Researcher: The site on this ferritin-like diiron domain-containing protein is mostly helical, with aromatic and methionine side chains lying among charged ones. How does a minibinder cover the greasy parts while satisfying their polar neighbours?

The target is: MDIKGTRTEQNLWNAFSGESMARNKYLFFADKAQQEGYAEVAELFERMAQNEGVHGKLMYQRLCGIGSTADNLQEAMTGEYGEWTKLYPGYAQTAREEGLDEIAVLFEQISQIEKDHEFRFMSALAGLKRNHPEKESEPVSQEQVVTVDGYRCVFCGAVFDHRPDVCGVCEAIGAFEPTTYRKKVSR

The starting binder is: MSMEEKEEELREALKGLSSEEKKDLLKDIIESLKKKYTDEEARELFEEFINSDESPEDKLDKYVKLLQKLLEKGEFSEEEAKYRLRMAKVILKN

The two are predicted to dock like this:
Amino acid sequence: MDIKGTRTEQNLWNAFSGESMARNKYLFFADKAQQEGYAEVAELFERMAQNEGVHGKLMYQRLCGIGSTADNLQEAMTGEYGEWTKLYPGYAQTAREEGLDEIAVLFEQISQIEKDHEFRFMSALAGLKRNHPEKESEPVSQEQVVTVDGYRCVFCGAVFDHRPDVCGVCEAIGAFEPTTYRKKVSR
Amino acid sequence: MSMEEKEEELREALKGLSSEEKKDLLKDIIESLKKKYTDEEARELFEEFINSDESPEDKLDKYVKLLQKLLEKGEFSEEEAKYRLRMAKVILKN
Repeated sequence: MDIKGTRTEQNLWNAFSGESMARNKYLFFADKAQQEGYAEVAELFERMAQNEGVHGKLMYQRLCGIGSTADNLQEAMTGEYGEWTKLYPGYAQTAREEGLDEIAVLFEQISQIEKDHEFRFMSALAGLKRNHPEKESEPVSQEQVVTVDGYRCVFCGAVFDHRPDVCGVCEAIGAFEPTTYRKKVSR
Repeated sequence: MSMEEKEEELREALKGLSSEEKKDLLKDIIESLKKKYTDEEARELFEEFINSDESPEDKLDKYVKLLQKLLEKGEFSEEEAKYRLRMAKVILKN
């Protein structure tokens, strides 16, 4: 089904962006909670960040899909190229025009890091050519460390330790199924 | 990383690749660059380069012309052009 040009496509992009920002913020908050000795709160933030990442993946799969590793390396190279050649240099110039020199320096430093990231992706792509024949992707399991029990919302896919009456993610009522899911130990 | 460090790391990554695989790598890199350009003349130059079936020396000459065109259009900095040319030389000549 083609979503191109629809309002739903725009909503998927906006939601992906929001979920991605929330994920990063929760990881920062987890780090702070850990530093302050609130290990259980830190774990809560990390768990919420993981859930935001799953939501982001569901949206991204519908917007663009997840390609082969070679395709993904090329896409990453393209993104990093744009960032170090145009995006961050432009931001740095604007920041200097506004008298925000410390922020301009930050953008310039990030730009040089992104140049190195592009090189790293290019180097990885070269290594991939050494060790393959190219094959069509096989199905891959999504996460593989520890299997835990839970309940899945049949509408949004949110998983809970305990069967809720109302889904906290999509507000659906009473539609949960028993499930198991894989929990990754590290990020 | 210095340019010299990048060149050496790239040479190491290229070890064991056939000439065909190196050409395929360069094609993939150029495809990534092409995706950022909407100018029709630049895109035609990228397409011509990607599709050429020439000796490494002839491909490198065409690449130099492409980079010069992008510099003239203000699409490339001299730093970017130097980087791209040095990497292409490592790929095509090693």

Modeller: It sets helices 1, 2 and 5 against target Y81, F119 and M122, with salt bridges nearby. Every structure and binding outcome here is a computed prediction, not a measurement.

Researcher: What does L to I at position 25, in helix 2, do?

Modeller: It is expected to hurt. Binder L25 rests against target L125, A126 and K129, while the mutant has no reliable pose. Branching nearer the backbone may fit this patch poorly.

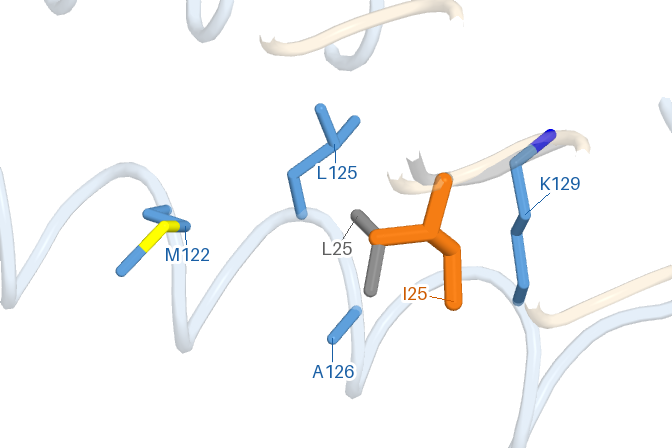
L to I at position 25 near target L125, A126 and K129, with the old side chain gray, the new orange and the target blue. The close-ups each come from a single predicted structure, whose polar contacts are dashed; some don't hold up in repeat predictions, and the text doesn't count them.

Researcher: And L to I at position 33, further along that helix?

Modeller: This is expected to help greatly, and becomes the running best. Both side chains touch target Y81, but binder Y37 gains a hydrogen bond to target K86, and binder Y83 meets target W84. Isoleucine may seat the neighbouring residues better.

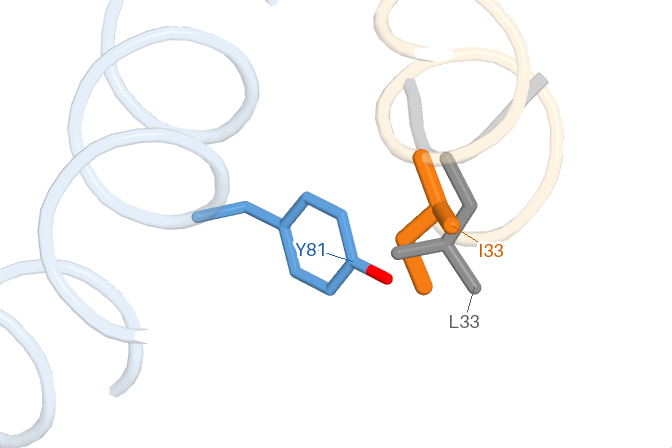
L to I at position 33, beside target Y81.

Researcher: With I33 kept, what about I to L at position 29?

Modeller: That is expected to hurt badly. Binder I29 spans target M77 and M122; leucine touches only M122, and binder S32 and K36 lose contacts too. The altered branching may shift how helix 2 sits.

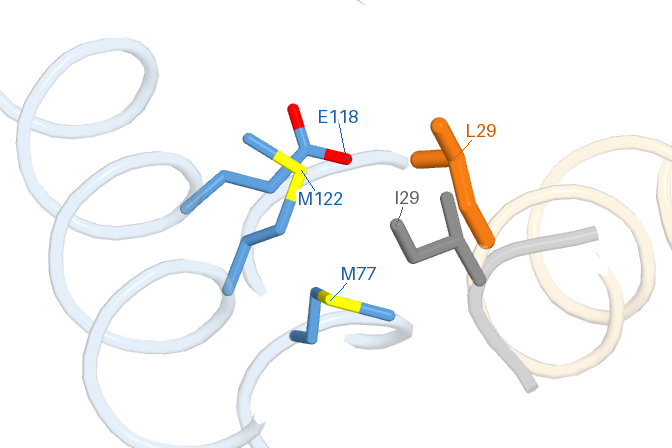
I to L at position 29, with target M77, E118 and M122.

Researcher: Take E to K at position 21 with D to F at position 24.

Modeller: The pair is expected to hurt considerably. Binder residue 21, formerly grazing target K129, now hydrogen-bonds to target H132, while F24 forfeits the salt bridge to K129. Removing acids beside a lysine could be costly, but neither substitution is isolated.

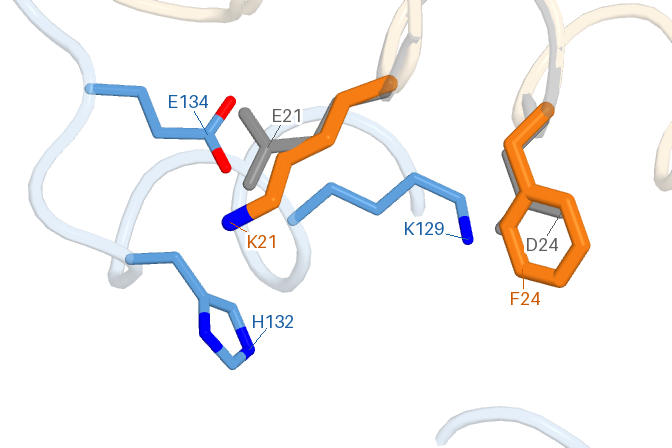
E to K at position 21 and D to F at position 24 near target K129 and H132, with the old binder overlaid on the new pose.

Researcher: How about K to P at position 15, in a loop, with I to L at position 29?

Modeller: Together they are expected to hurt severely. Binder K15 only brushes target R130, I29 meets the methionines, and the mutant has no dependable pose. Leucine 29 is damaging alone, so proline's share is unknown.

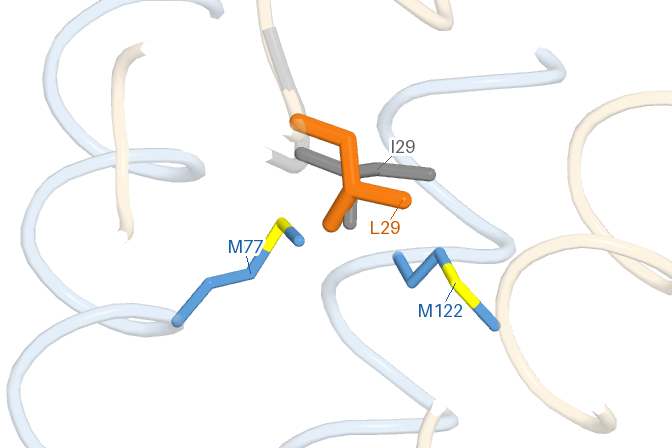
I to L at position 29, overlaid on the earlier pose beside target M77 and M122.

Researcher: What of L to Y at position 17, in the same loop?

Modeller: Little change is expected, so leucine stays. Tyrosine keeps its contacts with target K129 and R130 and adds a hydrogen bond to the target A126 backbone. Binder D24 loses its salt bridge, perhaps offsetting the gain.

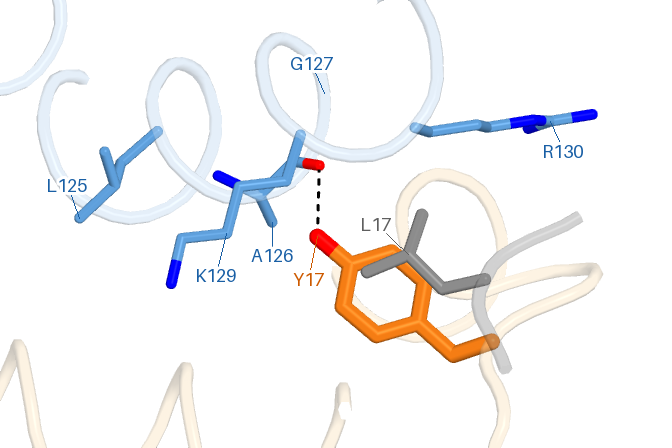
L to Y at position 17, with target A126, K129 and R130.

Researcher: And L to D at position 10, in helix 1?

Modeller: It is expected to hurt a great deal. Binder L10 lies against target F119, and with aspartate no convincing pose emerges. Burying a carboxylate against that ring probably costs too much lost hydration.

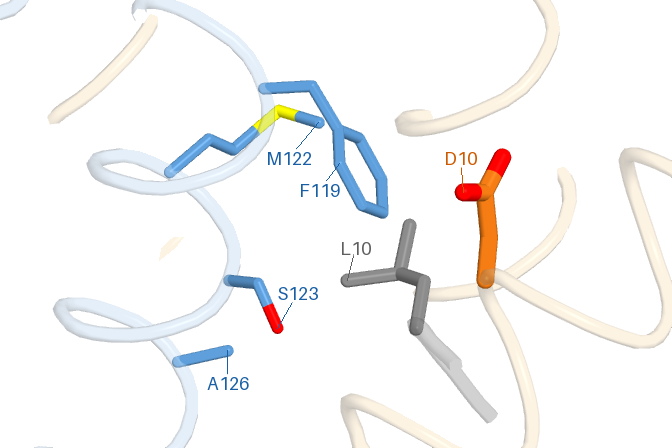
L to D at position 10, overlaid on the earlier pose near target F119 and M122.

Researcher: Consider K to L at position 6 with Y to P at position 83.

Modeller: This mutant is expected to hurt substantially. Binder L6 still touches target D116 and F119 but loses the D116 salt bridge. Binder residue 83 leaves target W84 and K115 for F119, which binder E9 and L10 no longer reach. Proline may distort helix 5, though either substitution could contribute.

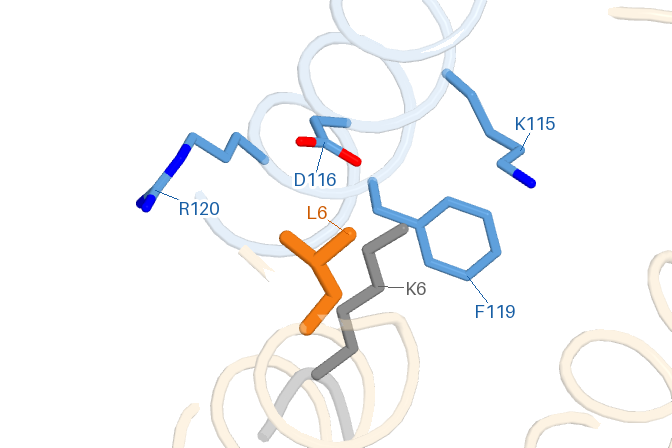
K to L at position 6, with target K115, D116 and F119.

Researcher: What about L to M at position 10 with K to N at position 36?

Modeller: These are expected to help, giving a new running best. Binder M10 extends leucine's contact with target F119 to M122 and S123. Binder N36 keeps target Y81 and trades lysine's nonpolar contacts with T78 and G82 for a hydrogen bond to the T78 backbone. Binder S32 also gains a hydrogen bond to T78. Flexible methionine and compact asparagine both seem suitable, but the credit cannot be divided.

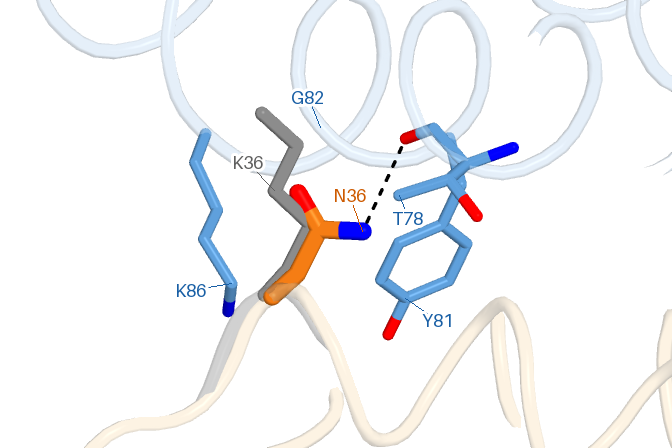
K to N at position 36 near target T78, Y81 and G82, with the old binder overlaid on the new pose.

Researcher: Carrying M10 and N36 forward, what does I to V at position 29 do?

Modeller: It is expected to make little difference, and isoleucine stays. Valine keeps target M122 and loses M77, just as leucine does, so that loss alone cannot explain leucine's penalty. The branching at the beta carbon shared by valine and isoleucine may matter more.

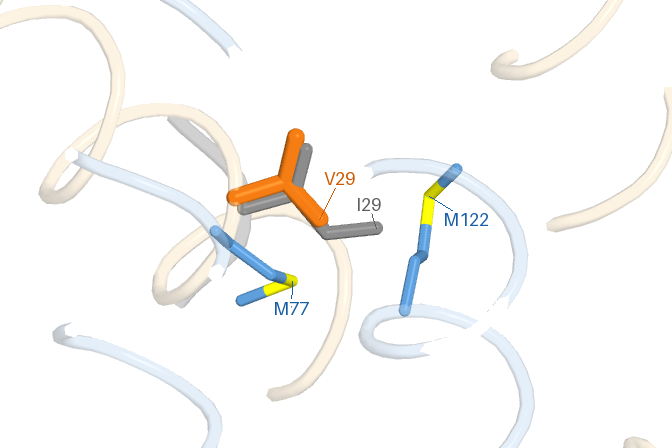
I to V at position 29, with target M77 and M122.

Researcher: And L to S at position 14, in helix 1?

Modeller: No real change is expected, and it is not kept. Either side chain only skims target A126, suggesting a peripheral position. Binder S32 loses hydrogen bonds while binder E9 and N36 gain them.

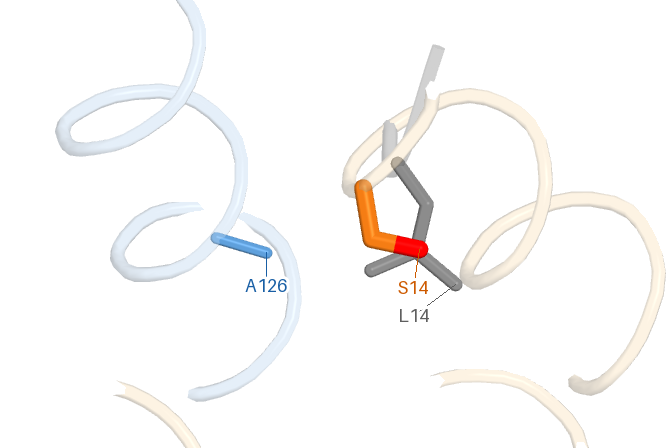
L to S at position 14, beside target A126.

Researcher: What happens with L to A at position 25?

Modeller: Alanine is expected to hurt markedly. It retains target A126 and K129 but falls short of L125. Given the isoleucine result, this patch seems to need both leucine's reach and its shape.

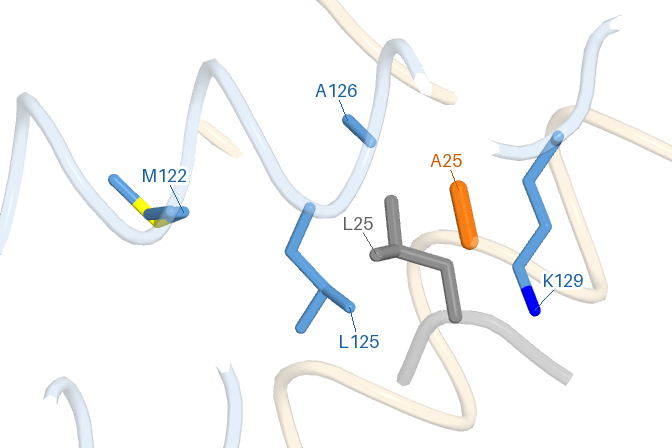
L to A at position 25, with target L125, A126 and K129.

Researcher: Take L to Y at position 17 with R to N at position 84, in helix 5.

Modeller: The combination is expected to hurt heavily, leaving no credible pose. Binder R84 lies on target Y81 and pairs with E118, and short, neutral asparagine cannot form that salt bridge. Tyrosine 17 is neutral on an earlier design, so suspicion falls on position 84.

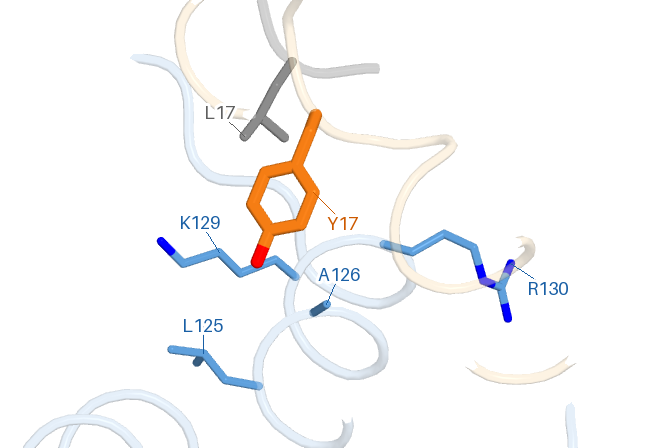
L to Y at position 17, with target A126, K129 and R130.

Researcher: And L to Y at position 17 with S to V at position 32?

Modeller: They are expected to hurt. Binder Y17 hydrogen-bonds to the target backbone at A126 and R130, while binder D24 again loses its salt bridge. Binder V32 replaces serine's hydrogen bonds to target Q74 and T78 with nonpolar contact. Valine's bulk in a polar spot is the likelier cause, though it is not isolated.

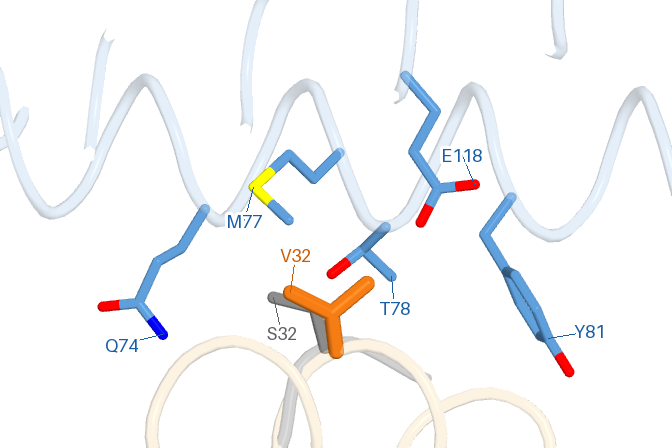
S to V at position 32, with target Q74, M77 and T78.

Researcher: What about E to D at position 21?

Modeller: The expected effect is negligible, so glutamate stays. It lightly touches target K129, R130 and N131, and aspartate only K129. With the charge preserved, length seems unimportant at this edge.

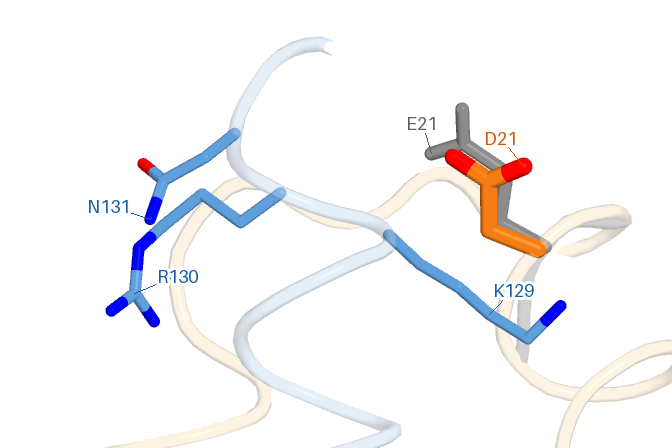
E to D at position 21, with target K129, R130 and N131.

Researcher: And K to R at position 6 with E to A at position 75?

Modeller: That pair is expected to leave things much the same, and is not kept. Binder R6 preserves the target D116 salt bridge and F119 contact, though it nears the like-charged K115. Binder loop residue 75 hardly reaches target K86 in either form.

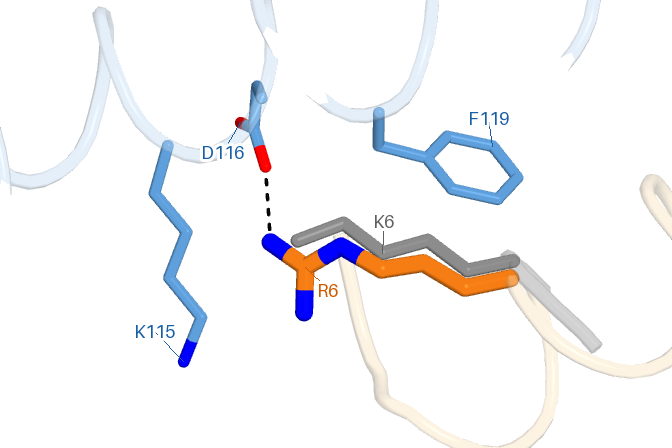
K to R at position 6, with target K115, D116 and F119.

Researcher: Which design is best overall?

Modeller: The one with L to M at position 10, L to I at position 33 and K to N at position 36. It is predicted to bind far better than the start, with a confidently modelled interface.

Its sequence is: MSMEEKEEEMREALKGLSSEEKKDLLKDIIESIKKNYTDEEARELFEEFINSDESPEDKLDKYVKLLQKLLEKGEFSEEEAKYRLRMAKVILKN

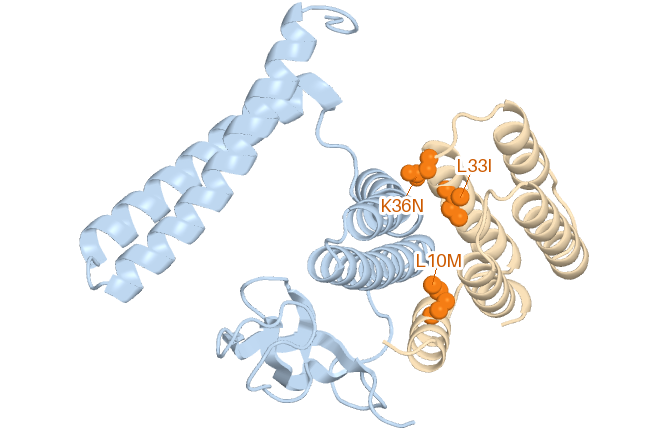
The final complex, target pale blue and binder pale orange, with substituted side chains as orange spheres.

Researcher: So what does this target want from a binder?

Modeller: The predictions favor precisely shaped hydrophobic side chains: binder I33 on target Y81, L25 on target L125, isoleucine or valine at 29 on target M122, and M10 on target F119. Around these, they favor small polar binder residues, S32 and N36, by target T78, binder R84 opposite target E118, and a positive charge at 6 opposite target D116, although that evidence comes from paired substitutions. Binder positions 14, 17 and 21 tolerate some change.

They disfavor aspartate at binder position 10, isoleucine or alanine at 25, and leucine at 29. Less certainly, avoid proline in helix 5 and removing both acids beside target K129.